# Recognition of an ABM Domain by a Small Designed Protein

The target is an ABM domain-containing protein from Halobacteria, and the binder is a minibinder of 90 residues.

Target sequence: MIVIHSEVPISDESKPEASKILKDMALKSREEPGVIDYRVTFDIETPVTARIIEQYDDWDAVKSHESSSHLESFQQAIEPHMSAEPTLYQYEVTEKIEAEGP

Starting binder sequence: GELGSMNIVAPADKSKLPKDYSELEKIVKERLKELLKEKGFNPEYEVDVKVLEVKEKYVRIRVTFDERLRQQSKLFPFILNRLASQAMPQ

This is the structural model for those sequences.
């Protein structure tokens, strides 16, 4: 399993429009084979930073996502709304465990 | 000029890659330059590729580039990751 975490700084005045673009990207990405989940949140402490959490079955699924037309469209649409460069973290995960509460 | 670098994990099938790192570096460098040009990046700004590691389903590379490329887009880290993945032999 592969997890990707992106930090995407959004300009304050662009947050409503950027939210629409990010939501559309998340909806389309979740339709892809091999995408386990794709979620976008805003950071509570830096509320103009969008955080994208992506979960993939394997590197083949990552490759398919990186070749998609909706990723291309997203990158073109989001760029005017960004205030700084994004940061990207990638994790090779051996096991995902959904823990039970007490 | 000032040089930047990024370490990138690019998905790839090891069975479809040349075994020689220098041959892979040459292929990826040339394709990456073409893809950057297609996206409107200045083709005169230098890009170089070093293969760090080849695994069964991915290649780790270091891309060294003229920092003026990074200045052309705030999305440069995302674009470079995506194009590096597309530059791998299929």
């Amino acid at each position: 399993m592969i997890v990707i975490h992106s930090e995407v700084p959004i300009s304050d005045e662009s947050k409503p429009e950027a939210s629409k673009i990010l939501k559309d990207m998340a909806l389309k990405s979740r339709e892809e084979p091999g995408v386990i989940d794709y979620r976008v949140t805003f950071d509570i402490e830096t509320p103009v930073t969008a955080r994208i959490i992506e979960q993939y079955d394997d590197w083949d699924a990552v490759k398919s996502h990186e070749s998609s037309s909706h990723l291309e469209s997203f990158q073109q649409a989001i760029e005017p709304h960004m205030s700084a460069e994004p940061t990207l973290y990638q994790y090779e995960v051996t096991e995902k465990i959904e823990a039970e509460g007490p | 000029g000032e040089l930047g670098s990024m370490n990138i994990v690019a998905p790839a099938d090891k069975s479809k890659l040349p075994k020689d790192y220098s041959e892979l570096e040459k292929i990826v460098k040339e394709r990456l330059k073409e893809l950057l040009k297609e996206k409107g990046f200045n083709p005169e700004y230098e890009v170089d590729v070093k293969v760090l590691e080849v695994k069964e389903k991915y290649v780790r590379i270091r891309v060294t580039f003229d920092e003026r490329l990074r200045q052309q887009s705030k999305l440069f880290p995302f674009i470079l990751n995506r194009l590096a993945s597309q530059a791998m032999p299929q």

Every structure and every effect on binding described here is computed from models, and none has yet been tested by experiment.

## 1. K39Q

The first mutation replaces Lys39, in the binder's first helix, with glutamine. In the starting design, which serves as the first current lead, Lys39 forms a salt bridge with the target's Glu72.

Relative to the current lead, K39Q is predicted to make the binder a much better binder of the target, and the mutant becomes the new lead. Gln39 still reaches Glu72, now through a hydrogen bond. Nearby, the binder's Leu75 gains contact with the target's Pro86 while Pro77 loses it. A likely reason is that neutral glutamine gives up less contact with water than charged lysine does, yet still satisfies Glu72.

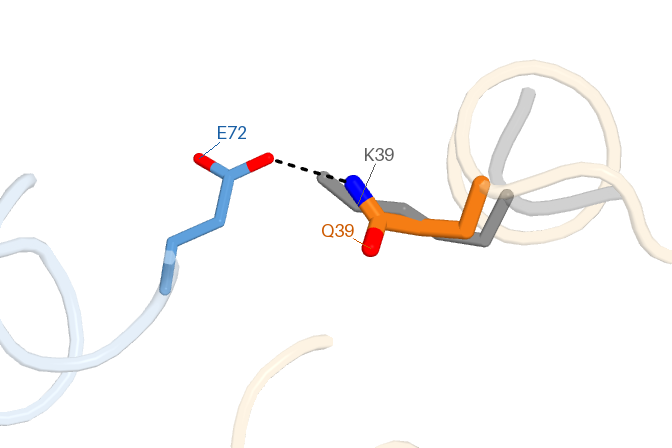
K39Q beside the target's Glu72, with the old side chain in gray, the new one in orange and the target in blue. Each close-up shows one of several predicted models, with close polar atoms joined by dashes; the text counts only contacts that most of the models share.

## 2. Q86N

Gln86 lies in the binder's third helix, where its side chain hydrogen-bonds to the backbone of the target's Glu66. The mutation to asparagine keeps the amide group but shortens the side chain.

With Q86N, the binder is predicted to hold the target more firmly, and the mutation is carried forward. Asn86 retains the hydrogen bond to the backbone of Glu66 and also rests against the target's Ser67. The shorter amide probably suits this site because it keeps the polar contact while sitting closer to the target surface.

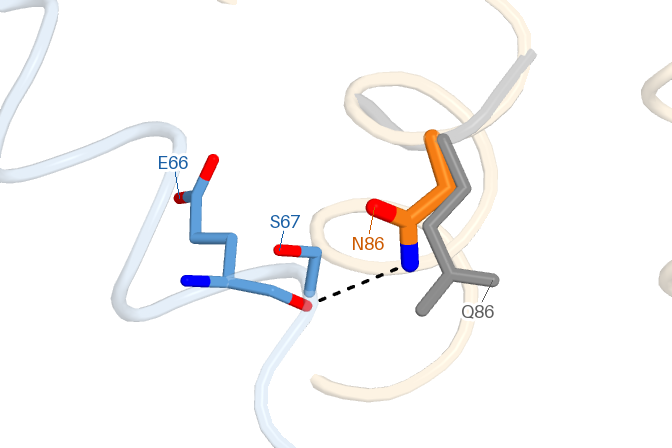
Q86N beside the target's Glu66 and Ser67.

## 3. S85N

Ser85 is the neighbor of Asn86 in the third helix. It hydrogen-bonds to the target's Glu66 and lies against the same residue. The mutation introduces a larger, still neutral, polar side chain.

S85N, when placed in the current lead, is predicted to leave binding to the target about where it was, so the lead is unchanged. Asn85 stays in contact with Glu66 but no longer hydrogen-bonds to it, and the binder's Asn81 also gives up its hydrogen bond to Glu66. The added contact surface of the larger side chain may offset these losses.

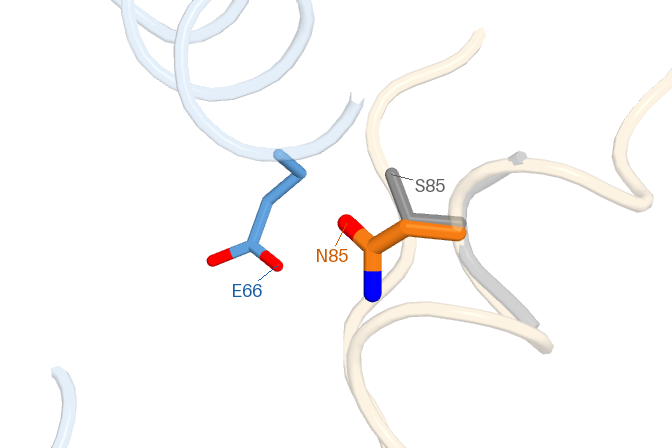
S85N beside the target's Glu66.

## 4. S85D

The same serine, with its hydrogen bond to the target's Glu66, is now replaced by aspartate. This side chain is close in size to asparagine but carries a negative charge.

Relative to the current lead, S85D is expected to make the binder a much poorer binder of the target, and it is not kept. Asp85 remains against Glu66, but the two negative charges now sit close together. The hydrogen bond from the binder's Asn81 to Glu66 disappears here too, as it does with asparagine at position 85, so that loss alone is a weak explanation. Repulsion between like charges is the more plausible one.

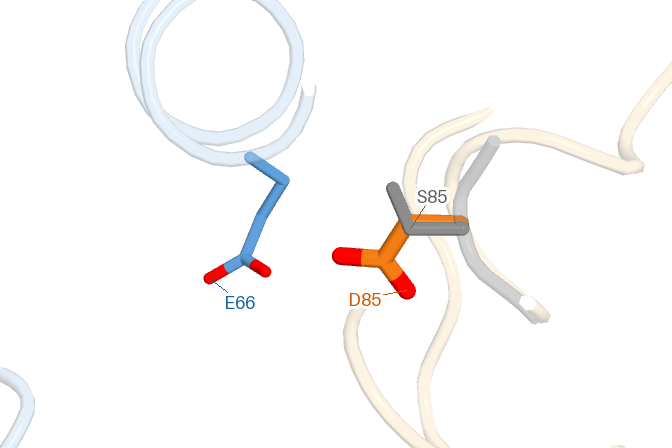
S85D beside the target's Glu66.

## 5. Q90N

Gln90 is the binder's final residue, in a loop at the end of the chain. In the current lead it makes only marginal contact with the target's Lys63. The mutation shortens the side chain and keeps its amide.

With Q90N, the binder is predicted to hold the target about as firmly as before, and the lead stays as it is. Asn90 has no lasting contact with the target. Since the glutamine contributes so little in this model, there is probably little to lose by shortening it.

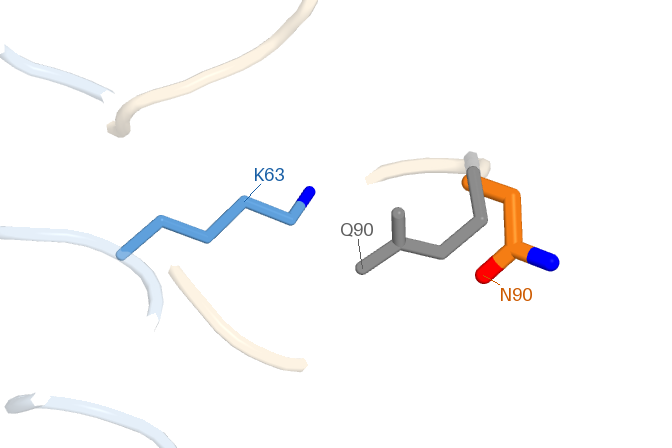
Q90N near the target's Lys63.

## 6. L75A

Leu75 sits in the loop just before the binder's third helix. It touches five target residues: Gln75, Ile78, Glu79, Met82 and Pro86. The mutation to alanine removes most of this nonpolar side chain.

L75A, when placed in the current lead, is predicted to shift binding to the target favorably, and the mutant becomes the new lead. Ala75 touches only Glu79. Around it, the backbones of the binder's Lys74 and Phe78 gain hydrogen bonds to Glu79 and Gln75 of the target, and Phe78 also packs against Gln75, while Ser73 loses its hydrogen bond to Glu79. The smaller residue may let the loop settle closer, so that neighboring contacts repay those given up.

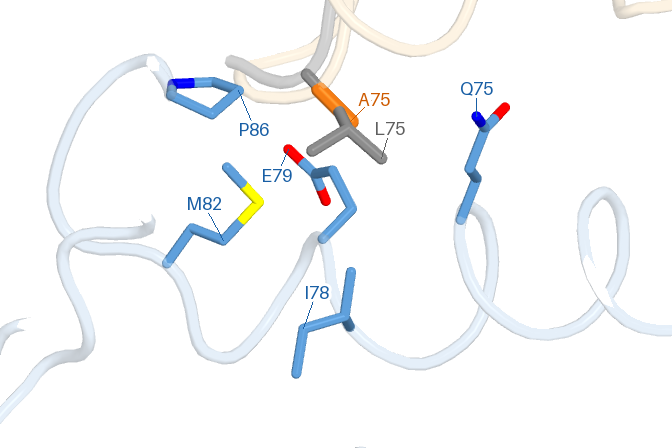
L75A beside the target's Gln75, Ile78, Glu79, Met82 and Pro86.

## 7. F78M

Phe78, in the binder's third helix, lies against the target's Ser6, Val8, Gln75, Pro86 and Leu88, and its backbone hydrogen-bonds to Gln75. The mutation exchanges an aromatic ring for a flexible nonpolar chain.

Relative to the current lead, F78M is predicted to make the binder a roughly equivalent binder of the target, and it is not adopted. Met78 keeps the backbone hydrogen bond and the contacts with Gln75 and Pro86. It adds Met82 but leaves Ser6, Val8 and Leu88. Both side chains are large and nonpolar, which may be what this site chiefly requires.

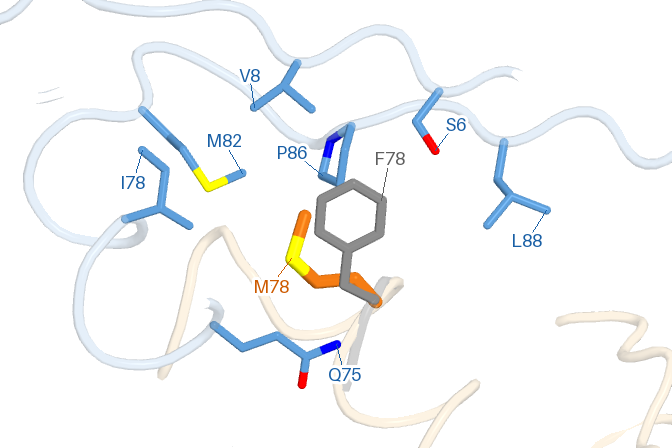
F78M beside the target's Ser6, Val8, Gln75, Ile78, Met82, Pro86 and Leu88.

## 8. N81H

Asn81 is one helical turn beyond Phe78 and hydrogen-bonds to the target's Glu66. The mutation replaces its amide with the larger, aromatic ring of histidine.

With N81H, the binder is modelled as holding the target about as firmly as before, so Asn81 remains in the lead. His81 leaves Glu66 and lies against the target's Leu88 instead, while the binder's Ile79 loses its contact with Gln75. The new ring contact seems to compensate for the missing hydrogen bond.

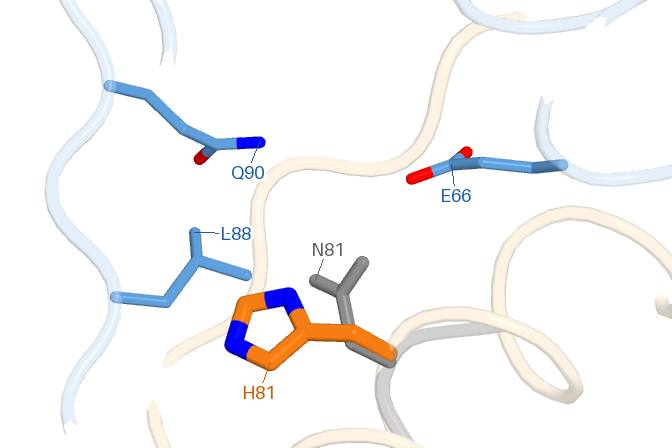
N81H beside the target's Glu66, Leu88 and Gln90.

## 9. A75R

The loop position before the third helix is changed again, this time from the current lead's alanine, which touches the target's Glu79. Arginine brings a long side chain and a positive charge toward an acidic neighbor.

A75R, when placed in the current lead, is predicted to shift binding to the target strongly and unfavorably, and Ala75 is retained. Yet Arg75 gains a salt bridge with Glu79, a hydrogen bond to the backbone of Gln75, and contacts with Gln75 and Gln76. The contacts therefore do not explain the result. The cost of fitting a large charged side chain into a tight place may outweigh them.

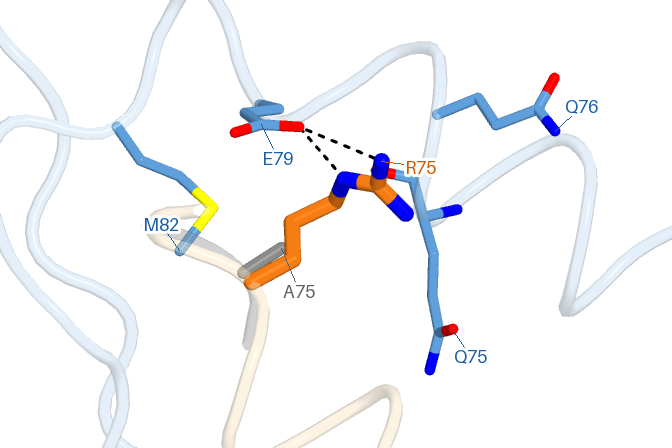
A75R beside the target's Gln75, Gln76, Glu79 and Met82.

## 10. A75K

Lysine is placed at the same position, again replacing the alanine that touches the target's Glu79. It too is long and positively charged.

Relative to the current lead, A75K is predicted to make the binder a much poorer binder of the target, and the lead does not change. The model gives no reliable placement for this mutant on the target, so no new contacts can be described. The outcome resembles that of arginine, which suggests that a long, charged side chain is poorly accommodated here even with Glu79 nearby.

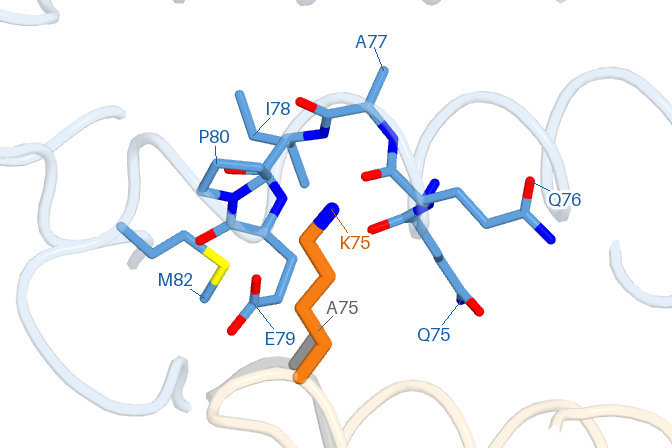
A75K, laid onto the earlier design's pose, near the target's Gln75, Gln76, Ala77, Ile78, Glu79, Pro80 and Met82.

## 11. P77V

Pro77 opens the binder's third helix and lies against the target's Glu85 and Pro86. Valine is also compact and nonpolar, but lacks proline's rigid ring.

With P77V, the binder is expected to hold the target about as firmly as before, and Pro77 stays. Val77 keeps Pro86 but not Glu85. Elsewhere, the binder's Lys57 gains contact with Asp60, while Asn81 loses its hydrogen bond to Glu66 and Gln90 its contact with Lys63. A compact nonpolar side chain probably preserves what matters most at this position.

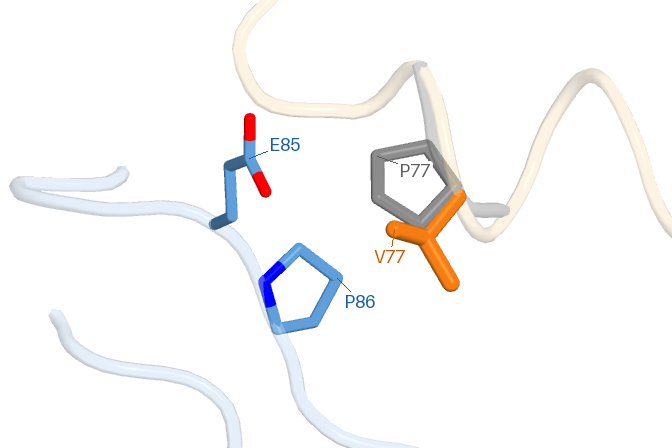
P77V beside the target's Glu85 and Pro86.

## 12. P11R

Pro11, in the binder's first strand, lies against the target's Trp59, Val62 and Lys63. The mutation replaces a small, rigid, nonpolar residue with a long, positively charged one.

P11R, when placed in the current lead, is predicted to shift binding to the target strongly and unfavorably, and it is discarded. On paper Arg11 gains much: it keeps all three contacts and adds a salt bridge with Glu66 and a hydrogen bond to Gln90 of the target. The new contacts cannot account for the loss. One possible cost is the placing of a second positive charge beside Lys63.

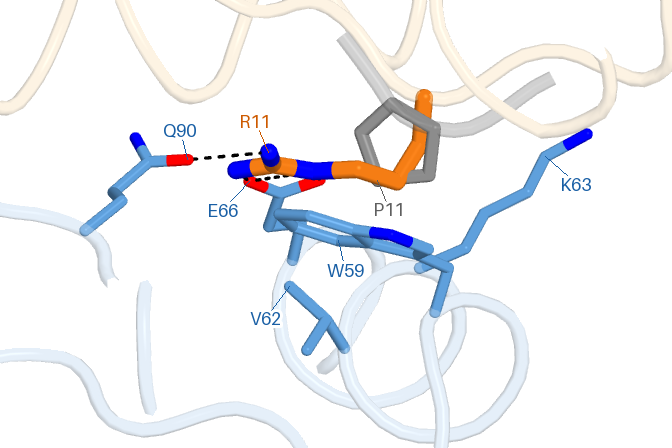
P11R beside the target's Trp59, Val62, Lys63, Glu66 and Gln90.

## 13. Q39K

This mutation returns position 39 to the lysine of the starting design, now in the context of the later changes. In the current lead, Gln39 hydrogen-bonds to the target's Glu72.

Relative to the current lead, Q39K is predicted to make the binder a poorer binder of the target, so glutamine is kept. Lys39 regains its salt bridge with Glu72, and the binder's Ile79 loses contact with Gln75. As before, the charged pair appears to be worth less than the neutral hydrogen bond, perhaps because lysine holds water more tightly.

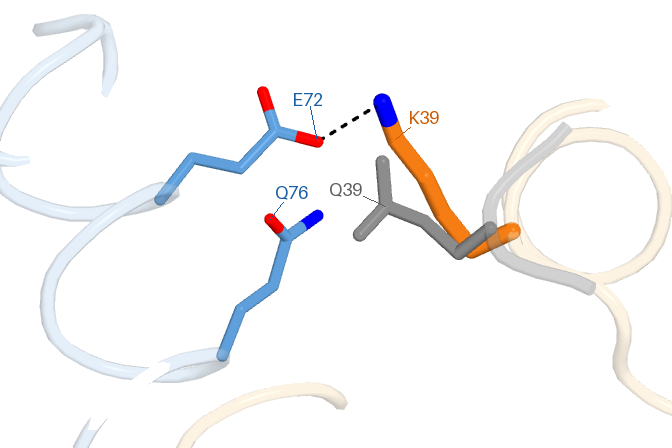
Q39K beside the target's Glu72 and Gln76.

## 14. K50E

Lys50 lies in the binder's second strand and has no lasting contact with the target. The mutation reverses its charge.

With K50E, the binder is predicted to hold the target about as firmly as before, and the lead is unaltered. Glu50 makes no lasting contact either. A position this far from the interface likely has little influence on binding, even when its charge is reversed.

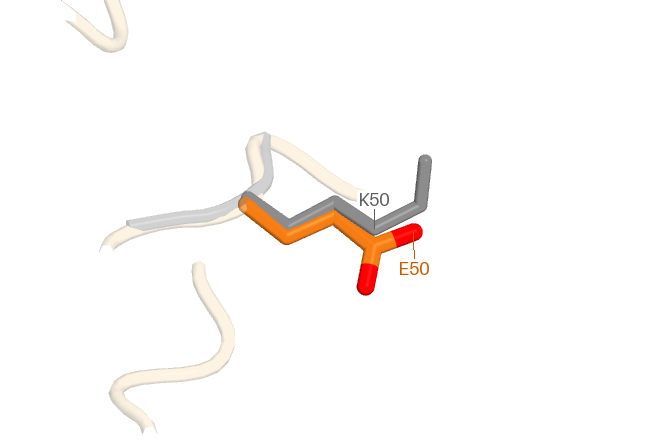
K50E, with no target residue close enough to be drawn.

## 15. V9M

Val9, in the first strand, lies against the target's Trp59. Methionine is longer and more flexible, and remains nonpolar.

V9M, when placed in the current lead, is predicted to leave binding to the target about where it was, and Val9 is kept. Met9 holds on to Trp59 and adds Gln90 of the target, both by packing and through a backbone hydrogen bond. The binder's Tyr58 also gains contacts with Glu92, and Ala75 with Met82. Why these additions bring no predicted gain is not evident from the contacts; the flexibility of methionine may offset them.

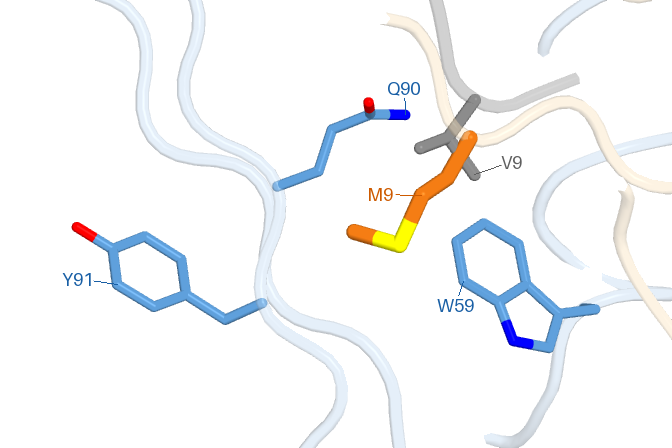
V9M beside the target's Trp59, Gln90 and Tyr91.

## 16. P77M

Position 77 is changed again, from the proline that touches the target's Glu85 and Pro86. Methionine is nonpolar, but long and flexible.

Relative to the current lead, P77M is predicted to make the binder a poorer binder of the target, and it is set aside. Met77 stays on Pro86 and reaches Thr87 and Leu88, but leaves Glu85. Valine also leaves Glu85 at no clear predicted cost, so the length and flexibility of methionine are the likelier problem.

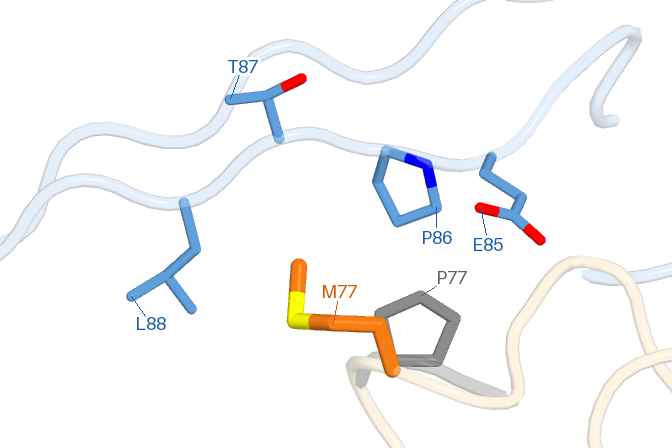
P77M beside the target's Glu85, Pro86, Thr87 and Leu88.

## 17. P77L

Leucine now takes the place of Pro77, with its contacts to the target's Glu85 and Pro86. It is nonpolar and bulkier than valine.

With P77L, the binder is predicted to hold the target less firmly, and proline remains in the lead. Leu77 keeps Glu85 but loses Pro86, while the binder's Gln90 exchanges its packing on Lys63 for a hydrogen bond. The extra bulk probably fits less well against Pro86, which both proline and valine touch.

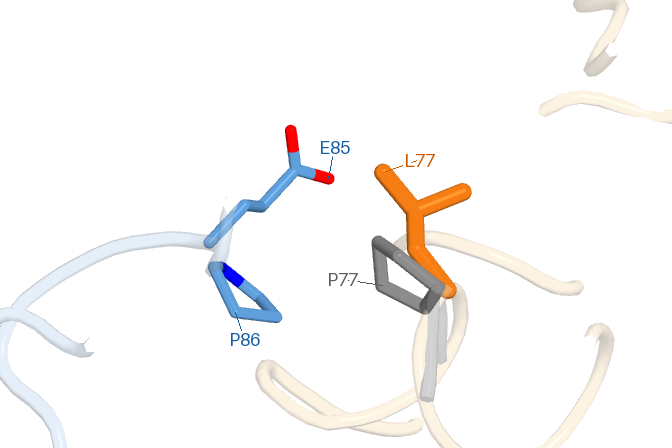
P77L beside the target's Glu85 and Pro86.

## 18. P77D

Aspartate is the next replacement for Pro77, again at the contact with the target's Glu85 and Pro86. It is small, but polar and negatively charged.

P77D, when placed in the current lead, is predicted to shift binding to the target strongly and unfavorably, and it is rejected. Asp77 still touches both residues, and its backbone hydrogen-bonds to Glu85. However, its charge lies close to that of Glu85, and the binder's Arg70 loses its salt bridge with the same glutamate. Repulsion between the like charges is the probable cause.

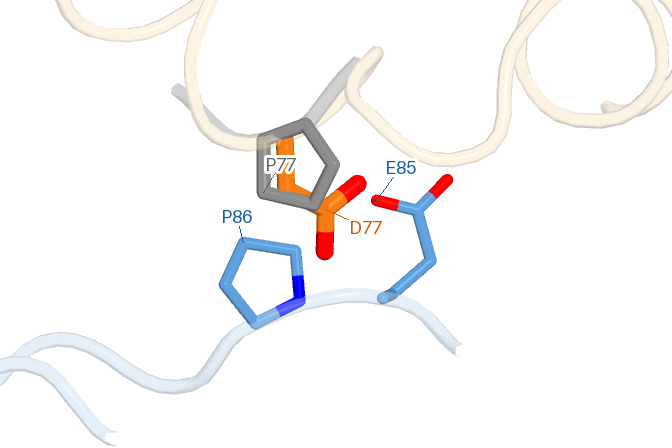
P77D beside the target's Glu85 and Pro86.

## 19. A75G

Ala75, which touches the target's Glu79, is replaced by glycine. This removes the side chain altogether.

Relative to the current lead, A75G is predicted to make the binder a poorer binder of the target, and alanine is retained. The backbone of Gly75 hydrogen-bonds to Glu79, and the binder's Ser73 does so as well, while Ile79 loses contact with Gln75. Glycine's greater flexibility may make the loop costlier to hold in place, which the added hydrogen bonds do not repay.

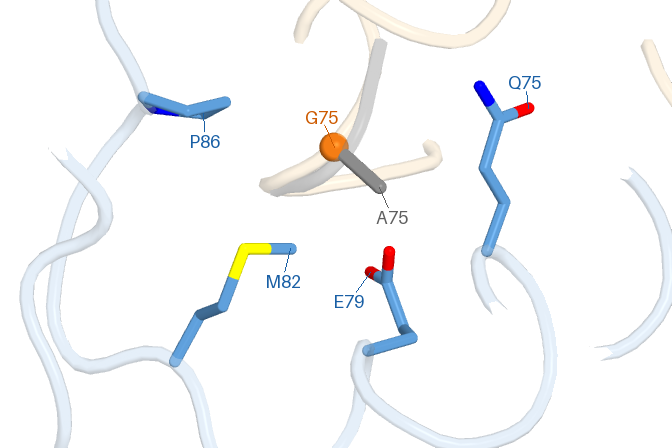
A75G beside the target's Gln75, Glu79, Met82 and Pro86.

## The final design

The best design overall combines K39Q, Q86N and L75A, and is predicted to bind the target far better than the starting design.

Final binder sequence: GELGSMNIVAPADKSKLPKDYSELEKIVKERLKELLKEQGFNPEYEVDVKVLEVKEKYVRIRVTFDERLRQQSKAFPFILNRLASNAMPQ

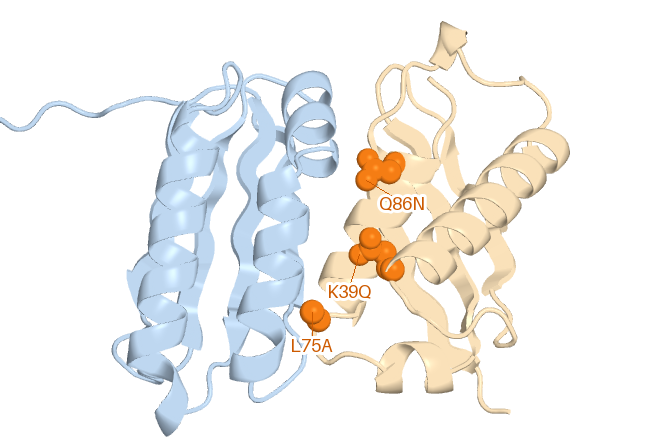
The whole final complex, with the target in pale blue, the binder in pale orange and the side chains that differ from the start as orange spheres.

## What this target wants from a binder

The predictions favor a binder that meets this acidic surface with neutral polar and compact nonpolar side chains, and places positive charge sparingly. At position 39, glutamine is preferred to lysine opposite the target's Glu72, in both directions of exchange. At position 86, asparagine is preferred to glutamine against the backbone of Glu66. At position 85, serine and asparagine are about equal, whereas aspartate, facing Glu66, is strongly disfavored.

The loop at position 75 calls for alanine. Leucine and glycine are both predicted to be poorer, and arginine and lysine much poorer. At position 77, proline or valine serves, methionine and leucine are less suitable, and aspartate, close to Glu85, is the worst of those tried. Position 11 favors proline over arginine against Trp59, Val62 and Lys63.

Some positions are more tolerant. Position 78 accepts phenylalanine or methionine, position 9 valine or methionine, and position 81 asparagine or histidine. Changes at positions 50 and 90 matter little. In the final model, Lys57, Tyr58, Arg70 and Lys74 also touch the target, with salt bridges from Lys57 to Asp60 and from Arg70 to Glu85, but no mutation tests their worth.

Two cautions follow. Negative charge should be kept away from Glu66 and Glu85. And a new salt bridge or a longer list of contacts is no assurance of better predicted binding, as arginine shows at positions 11 and 75.